A patch of greasy side chains, glycines and exposed backbone poses two problems at once: a binder must cover the nonpolar surface closely while offering partners to the peptide groups it buries. The patch here belongs to a bacterial glutaredoxin domain-containing protein, and the binder is a nanobody (VHH). All structures and outcomes described are computed, not measured in experiments.

Target sequence: MTQPKQYIIYSTPTCGYCRLLKDWLTEQGVAFENVDVAMDPKRGQEMIQKTGQMGVPVSLITLADNREEIILGFDQRRIAALLGLPR

Starting nanobody: QVQLQESGGGLVQAGGSLRLSCTYSGQTSSIGIIGWFRQAPGKERETVATIIMIGGITQYADAVKGRFTISRDNAKDTVYLEMNSLKPEDTAVYYCASAPPFAPIGEYSNWGQGTQVTVSS

The predicted pose of the binder on its target:
């Protein structure tokens, strides 16, 4: 498992896949910052500007080599591949 | 609650053009994003184009880039899909749908009834 330099999750409290993603990352020992875009309009706008998406969850991941990866939704397979996690 | 109604479908020759309209009403301030979707017989429904209502950011499926344009007229509470260089593969029922800001990705809560587009070769 490779810890990212930064893992930001844009989410809302009522989003089921957002909760599933956060629970899964916690189980895997991956540290992340949760951003509630319903309560933080500036960070919600940041998400839209960086990704062109208005839906959640969105993961903004800064890897150890400083590459930024944007993952839309709870794409467990792709996140696991990026971070070297088991299924 | 949000209501959506599509119009503008029809029969067109390959290479032709159509403009679809999606008129929205009700609690329209709750709309964050509107999308056009299509479903051909025997196929899964697919995203065609989306527009974020604040700021007008658009996205397109690869199959329609350069041929289709999504746009909005705030004065008429209408989102358009301009379809040019139509191909028989574009034949489908076209739907518009809306979601509130920051809804779960892929979850659209209000759907129109659909309008048929048929492209003859």
């Amino acid at each position: 498992m490779t810890q990212p330099k930064q893992y930001i999750i844009y989410s809302t409290p009522t989003c089921g896949y957002c909760r599933l993603l956060k629970d899964w990352l916690t189980e895997q020992g991956v540290a992340f910052e949760n951003v509630d875009v319903a309560m933080d309009p500036k960070r919600g706008q940041e998400m839209i500007q960086k990704t062109g998406q208005m839906g959640v969850p969105v993961s903004l991941i800064t890897l150890a080599d400083n590459r930024e990866e944007i993952i839309l939704g709870f794409d467990q397979r792709r996140i696991a591949a990026l971070l070297g996690l088991p299924r | 609650q949000v209501q959506l109604q599509e119009s503008g479908g029809g029969l067109v020759q390959a290479g032709g053009s159509l403009r679809l309209s999606c008129t929205y009403s009700g609690q329209t301030s709750s709309i964050g994003i509107i999308g056009w979707f299509r479903q051909a017989p025997g196929k899964e429904r697919e995203t065609v184009a989306t527009i974020i209502m604040i700021g007008g950011i658009t996205q397109y499926a690869d199959a329609v880039k350069g041929r289709f344009t999504i746009s909005r007229d705030n004065a008429k509470d209408t989102v358009y899909l301009e379809m040019n260089s139509l191909k028989p593969e574009d034949t489908a029922v076209y739907y518009c749908a809306s979601a509130p800001p920051f809804a779960p990705i892929g979850e659209y809560s209000n759907w129109g009834q659909g309008t048929q587009v048929t492209v003859s070769s």

Numbering is sequential along each chain and follows no antibody scheme. In the starting model, the binder's CDR3 makes most of the contacts. Pro101 rests on target Met54, while Phe102 sits among target Val37, Gly44, Met47, Ile48 and Met54. Pro104 meets target Cys15, and Ile105 lies against target Gly55, Val56 and Leu72. Backbone hydrogen bonds join Phe102 to target Met54, and both Ala103 and Ile105 to target Val56. From CDR2, Ile52 leans on target Gln53 and Met54, and Gln59 hydrogen-bonds to target Gln53 and the backbone of target Gly52.

Every substitution is in the binder. Each mutant is made from the running best and compared with it, beginning with the starting nanobody.

Ile52Ala in CDR2, combined with Ala103Gly and Ile105Leu in CDR3, ranks far worse. The original residues cover target Gln53 through Val56 and Leu72, and the mutant cannot be placed on the target with confidence. Two side chains shrink and a third changes its branching, so poorer packing is plausible, but no single substitution can be blamed.

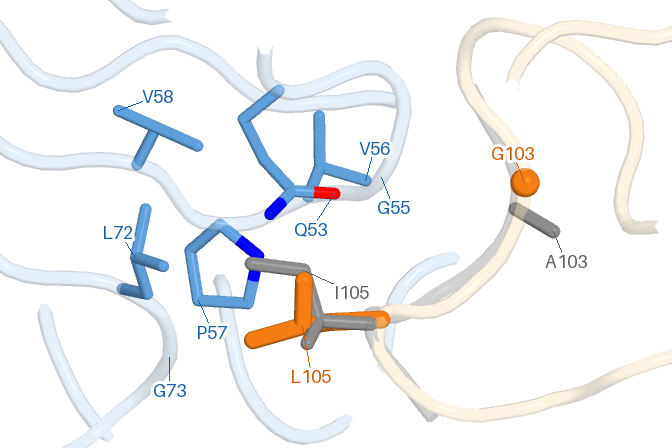
Ile105Leu and Ala103Gly near target Gly55, Val56 and Leu72, with old side chains in gray, new ones in orange and target residues in blue. In every panel, a dashed line is a polar contact in that particular model; a bond that most other predictions lack is treated as absent in the text.

Ile52Gly on its own is strongly disfavored by the calculation. Glycine removes the side chain that lay against target Gln53 and Met54, and no reliable complex emerges. The position probably needs some nonpolar bulk, although the added backbone freedom of glycine could also unsettle CDR2.

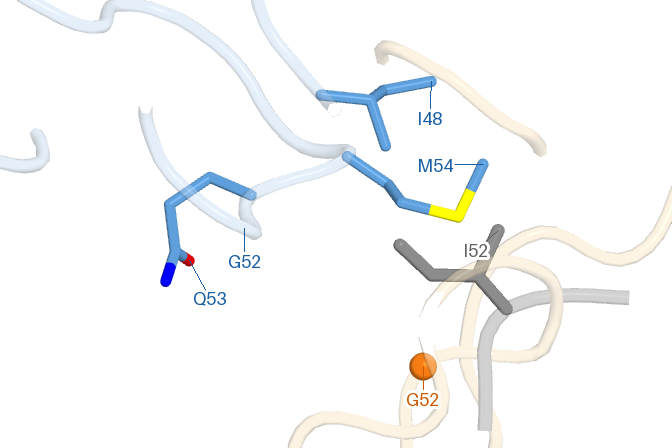
Ile52Gly beside target Ile48, Gln53 and Met54.

In CDR3, Pro101Leu is expected to reduce affinity greatly. Proline rests on target Met54, whereas the leucine mutant has no dependable binding geometry. Since leucine is also nonpolar, the likely loss is the compact proline ring and the restraint it puts on the backbone just before Phe102.

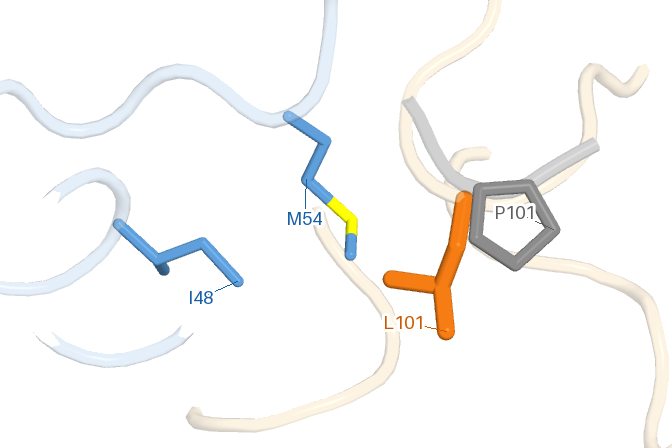
Pro101Leu with target Ile48 and Met54.

The CDR1 substitution Gly32Lys ranks far worse. Glycine only grazes target Met54, yet with lysine the placement of the nanobody becomes uncertain. So slight a contact does not explain the result. There may be no room for a long, charged side chain, or the loop may depend on a conformation that glycine allows.

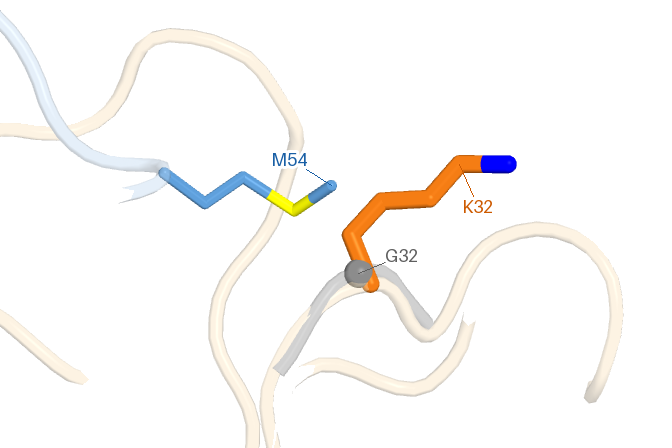
Gly32Lys laid onto the earlier design's pose, near target Met54.

Together, Ile33Leu in CDR1 and Ala103Gly and Ile105His in CDR3 leave the ranking about the same. Leu33 remains at the fringe of the interface, and positions 103 and 105 keep their backbone hydrogen bonds to target Val56. His105 still lies on target Gly55 and Leu72, trading packing against target Val56 for Gly73. Elsewhere, binder Thr50 gains a hydrogen bond to target Gln53, Ile52 reaches target Ile48 and Gly52, and Gln59 loses its bond to the backbone of target Gly52. Gains and losses may cancel, and the starting nanobody remains the running best.

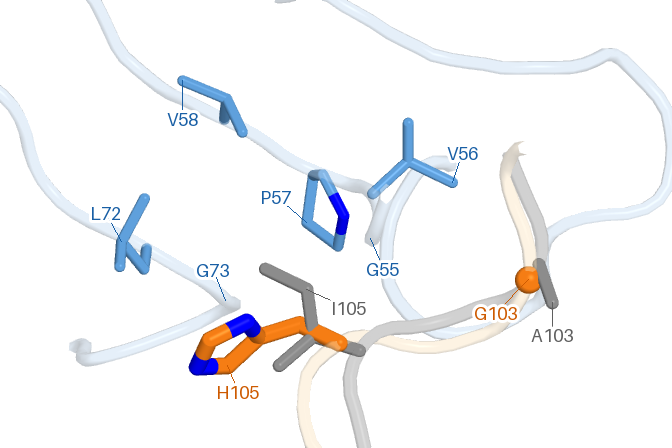
Ile105His and Ala103Gly with target Gly55, Val56, Leu72 and Gly73.

Ala103Thr is heavily disfavored. Alanine engages target Val56 through its backbone, which threonine could do in principle, but the mutant yields no trustworthy complex. Glycine was tolerated here in one combination, which suggests that the trouble is threonine's larger, branched side chain crowding or distorting the loop.

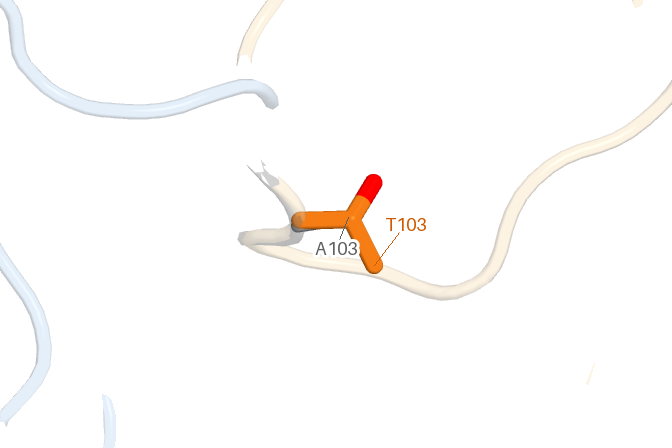
Ala103Thr, with no target residue close enough to be drawn.

Ile105Tyr is expected to enhance affinity and becomes the running best. Tyrosine keeps the backbone hydrogen bond to target Val56 and the packing against target Gly55 and Leu72. It no longer packs against target Val56 but extends to target Gln53 and Gly73. A flat ring plausibly suits this surface because glycines leave the backbone open to close approach. In CDR2, Thr50 gains a hydrogen bond to target Gln53, and Gln59 switches from the backbone of target Gly52 to that of target Thr51.

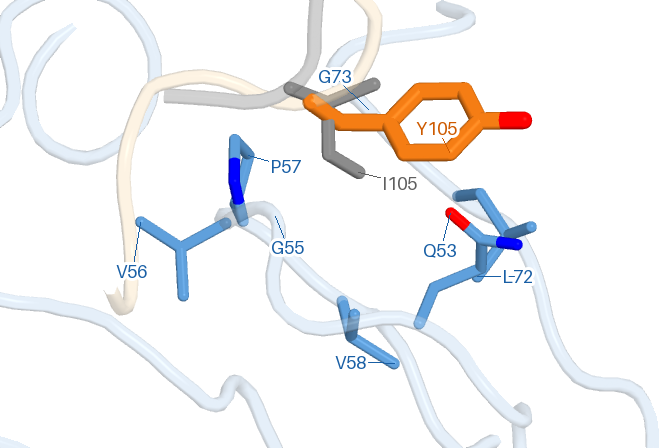
Ile105Tyr among target Gln53, Gly55, Leu72 and Gly73.

With Tyr105 carried forward, Pro104Phe ranks worse. Proline now only brushes target Gly55 and Val56, while phenylalanine settles against target Tyr17 and Pro57. The added contact does not account for the decline. Proline may be more useful for shaping the backbone between Ala103 and Tyr105, both of which bond to the target.

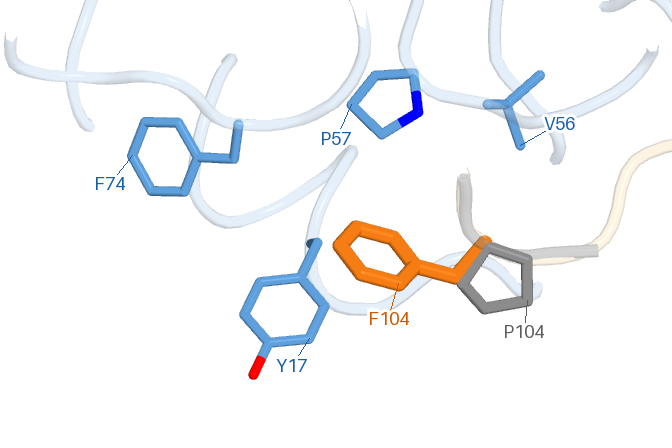
Pro104Phe near target Tyr17, Val56 and Pro57.

The mutant combining Thr50Asp, Pro104Trp and Tyr105Thr is expected to reduce affinity sharply. It has no convincing position on the target. It puts a charge where Thr50 bonded to target Gln53, replaces a proline with a bulky residue, and removes the ring lying over target Gly55 and Gly73. Any of these could contribute.

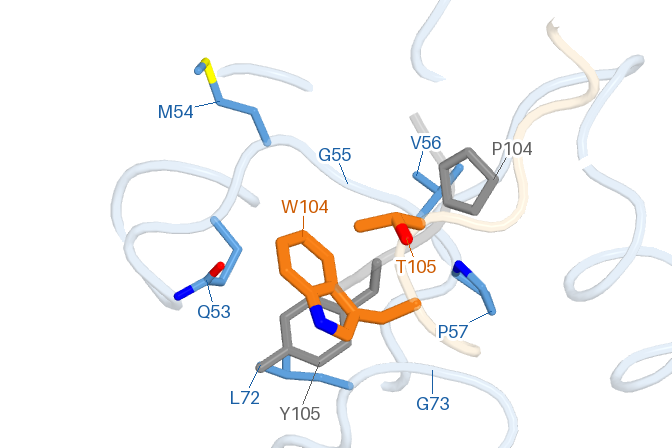
Tyr105Thr and Pro104Trp with target Gln53, Gly55, Pro57 and Leu72.

Pro101Leu, this time in the Tyr105 background, ranks far worse. Proline's contact with target Met54 again gives way to a complex too uncertain to interpret. The same result in two backgrounds strengthens the inference that CDR3 relies on proline's shape here.

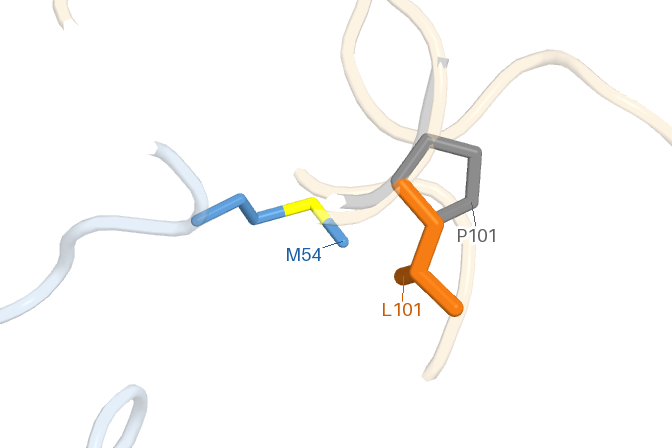
Pro101Leu next to target Met54.

Phe102Gln is strongly disfavored by the calculation. The phenyl ring occupies the hollow lined by target Val37, Gly44, Met47, Ile48 and Met54, and without it no binding mode is predicted with confidence. An amide is costly to strip of water and would probably find few partners among these nonpolar side chains.

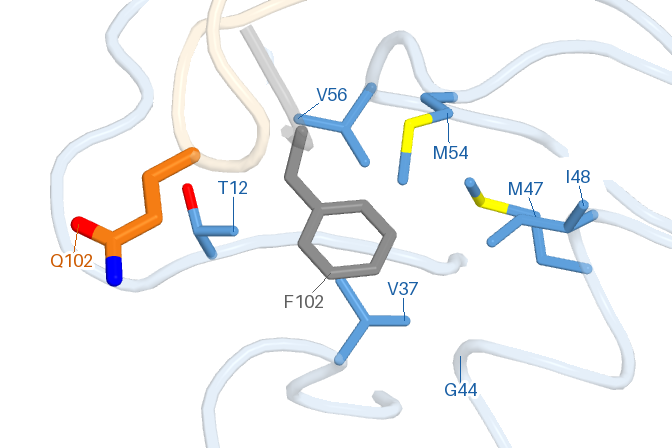
Phe102Gln superimposed on the earlier design's pose, among target Val37, Met47, Ile48 and Met54.

Ile52Val ranks better and joins Tyr105 in the running best. Before the substitution, isoleucine touches target Ile48, Gln53 and Met54. Valine, one carbon smaller, keeps the two nonpolar partners, while binder Ile33 picks up the packing against target Gln53. A modest trim may let neighboring residues settle more closely while preserving the branched surface that glycine lacked.

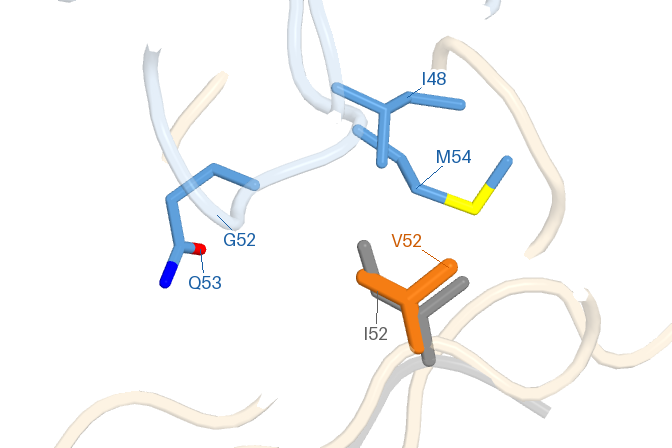
Ile52Val beside target Ile48, Gln53 and Met54.

For Thr50Ala in CDR2, a large reduction in affinity is expected. Alanine lacks the hydroxyl that bonded to target Gln53 and makes no lasting contact with the target. Binder Gln59 loses its bond to the same glutamine. Threonine may help organize this corner of the interface, though the mutant cannot separate the value of its hydrogen bond from that of its shape.

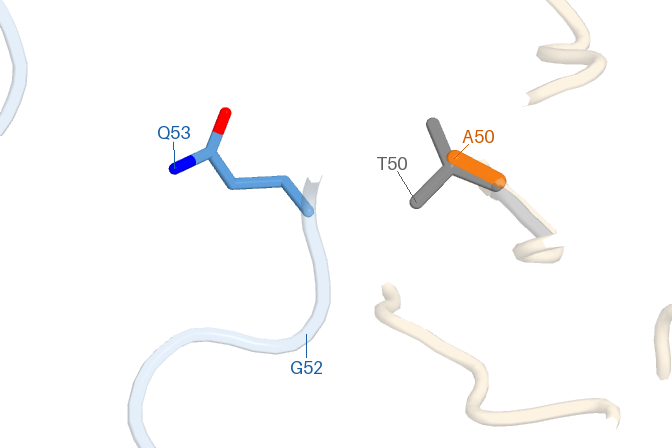
Thr50Ala with target Gly52 and Gln53.

Phe102Val ranks far worse. In the running best, the ring contacts target Thr12, Val37, Met47, Ile48 and Met54, but the valine mutant cannot be positioned reliably. Taken with the glutamine result, this suggests that nonpolar character is not enough and that the side chain must also be large enough to fill the hollow.

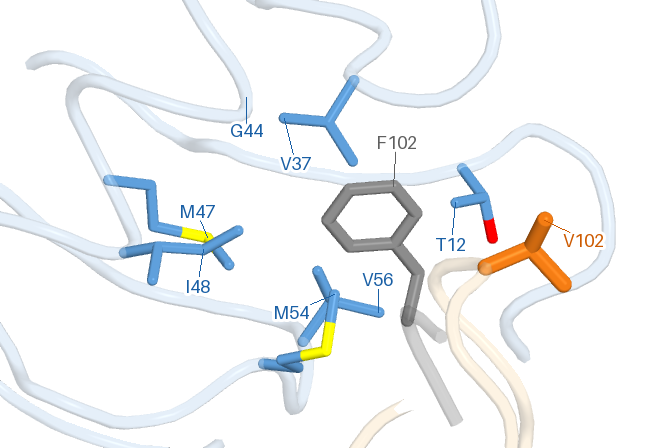
Phe102Val overlaid on the earlier design's pose, with target Thr12, Val37, Met47, Ile48 and Met54.

Val52Tyr is disfavored by a wide margin. Valine fits against target Ile48 and Met54, whereas tyrosine leaves the arrangement of the complex in doubt. The ring is probably too large for the space. With glycine also poor and valine ahead of isoleucine, the position appears to accept a narrow range of sizes.

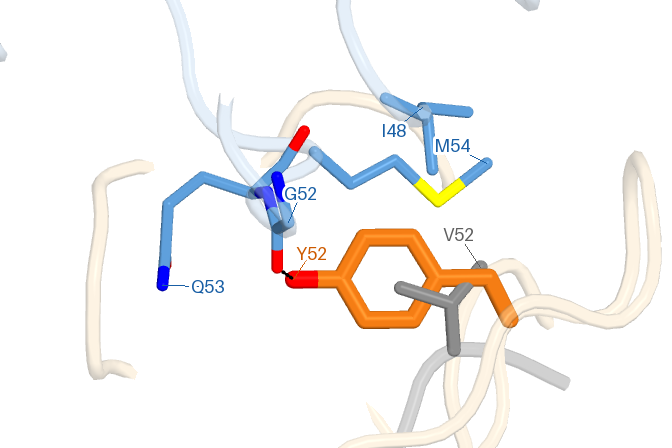
Val52Tyr near target Ile48, Gln53 and Met54.

Tyr105Met is expected to reduce affinity. Methionine touches the same target residues, Gln53, Gly55, Leu72 and Gly73, and keeps the backbone bond to target Val56, although binder Gln59 loses its hydrogen bond to target Gln53. Having the same neighbors need not mean fitting equally well: a flexible chain may cover this surface less effectively than a rigid ring.

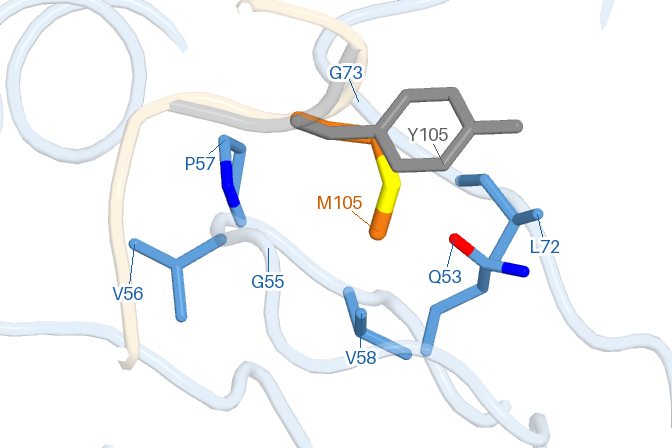
Tyr105Met among target Gln53, Gly55, Leu72 and Gly73.

In CDR2, Ile57Gln leaves predicted affinity essentially unchanged. Isoleucine lies against target Ile48 and Gln49, and glutamine against target Ile48 and Gly52. Binder Val52 and Gln59 both gain packing against target Gln53, to no net benefit. The position seems to tolerate a polar side chain, but the substitution is not carried forward.

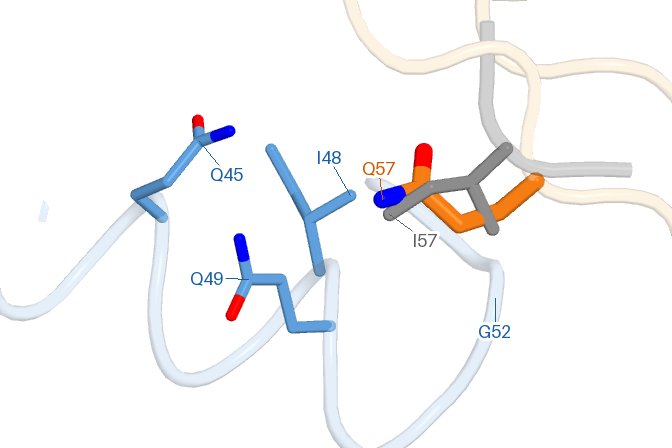
Ile57Gln with target Ile48, Gln49 and Gly52.

The combination of Ile33Val, Ile57Arg and Glu107Tyr, one in each CDR, is favored by the calculation and becomes the running best. Arg57 hydrogen-bonds to the backbone of target Ile48 and Gln49 and to the side chain of the latter, while lying along target Gln49 and Gly52. Arginine's several donors suit the carbonyls exposed near a helix end. Val33 keeps target Met54 but gives up target Gln53, which binder Val52 now touches. Glu107 only skimmed target Tyr17, and Tyr107 has no persistent contact.

Binder Thr50 and Gln59 both lose their hydrogen bonds to target Gln53, so those bonds are not indispensable. Because the three substitutions arrive together, none can be given the credit.

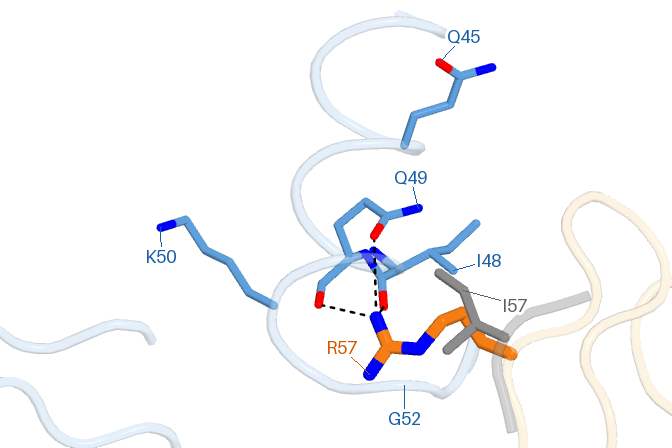
Ile57Arg alongside target Ile48, Gln49 and Gly52.

Arg57Met ranks about level with the running best and is not adopted. Methionine rests against target Ile48, Gln49 and Gly52 without any of arginine's hydrogen bonds. Either packing compensates or those bonds add little, which cautions against attributing the preceding gain to them.

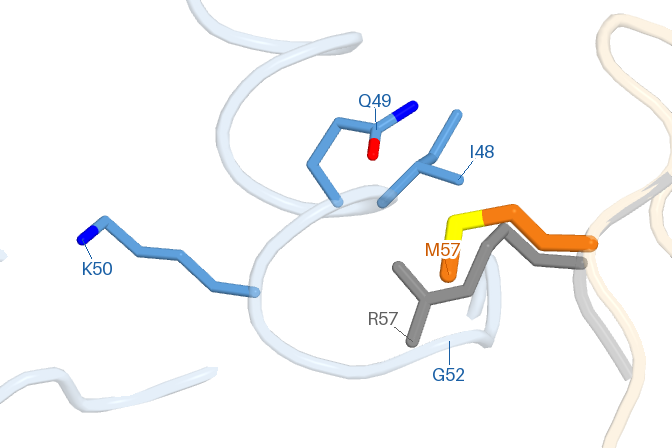
Arg57Met alongside target Ile48, Gln49 and Gly52.

The best design overall carries Ile33Val, Ile52Val, Ile57Arg, Ile105Tyr and Glu107Tyr. It ranks far better than the starting nanobody, and its interface is predicted with confidence.

Final nanobody: QVQLQESGGGLVQAGGSLRLSCTYSGQTSSIGVIGWFRQAPGKERETVATIVMIGGRTQYADAVKGRFTISRDNAKDTVYLEMNSLKPEDTAVYYCASAPPFAPYGYYSNWGQGTQVTVSS

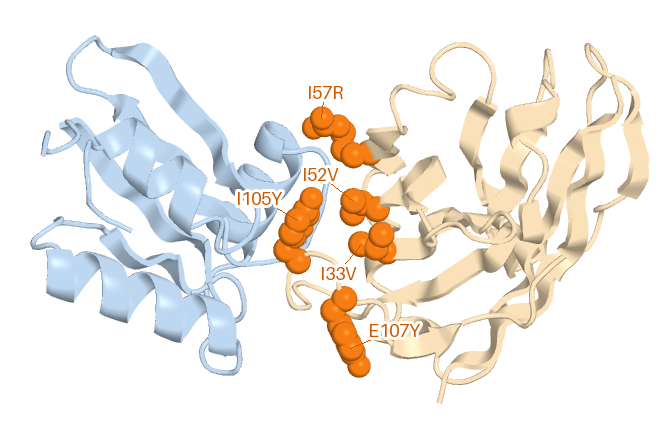
The whole final complex, with the target in pale blue, the binder in pale orange and the side chains that differ from the start as orange spheres.

The predictions favor a binder whose CDR3 pairs its backbone with target Met54 and Val56 and presents two aromatic rings. Phe102 fills the nonpolar hollow around target Val37, Met47, Ile48 and Met54, and Tyr105 covers target Gln53, Gly55, Leu72 and Gly73. Around these rings, the calculation prefers proline at binder positions 101 and 104 and a very small residue at 103, probably to preserve the loop's shape.

In the binder's CDR2, the predictions favor a compact, branched nonpolar side chain at 52, with valine the best of those tried, and threonine over alanine at 50. Position 57 is more permissive, accepting polar or nonpolar side chains along target Ile48 through Gly52. Val33 against target Met54 and Gln59 on the backbone of target Thr51 complete the modelled interface, though neither is tested alone.

The binder changes to avoid, by these predictions, are a small or polar replacement for Phe102, glycine or tyrosine at 52, alanine at 50, methionine in place of Tyr105, and added bulk at Gly32, Pro101, Ala103 or Pro104, even where the larger side chain reaches more of the target.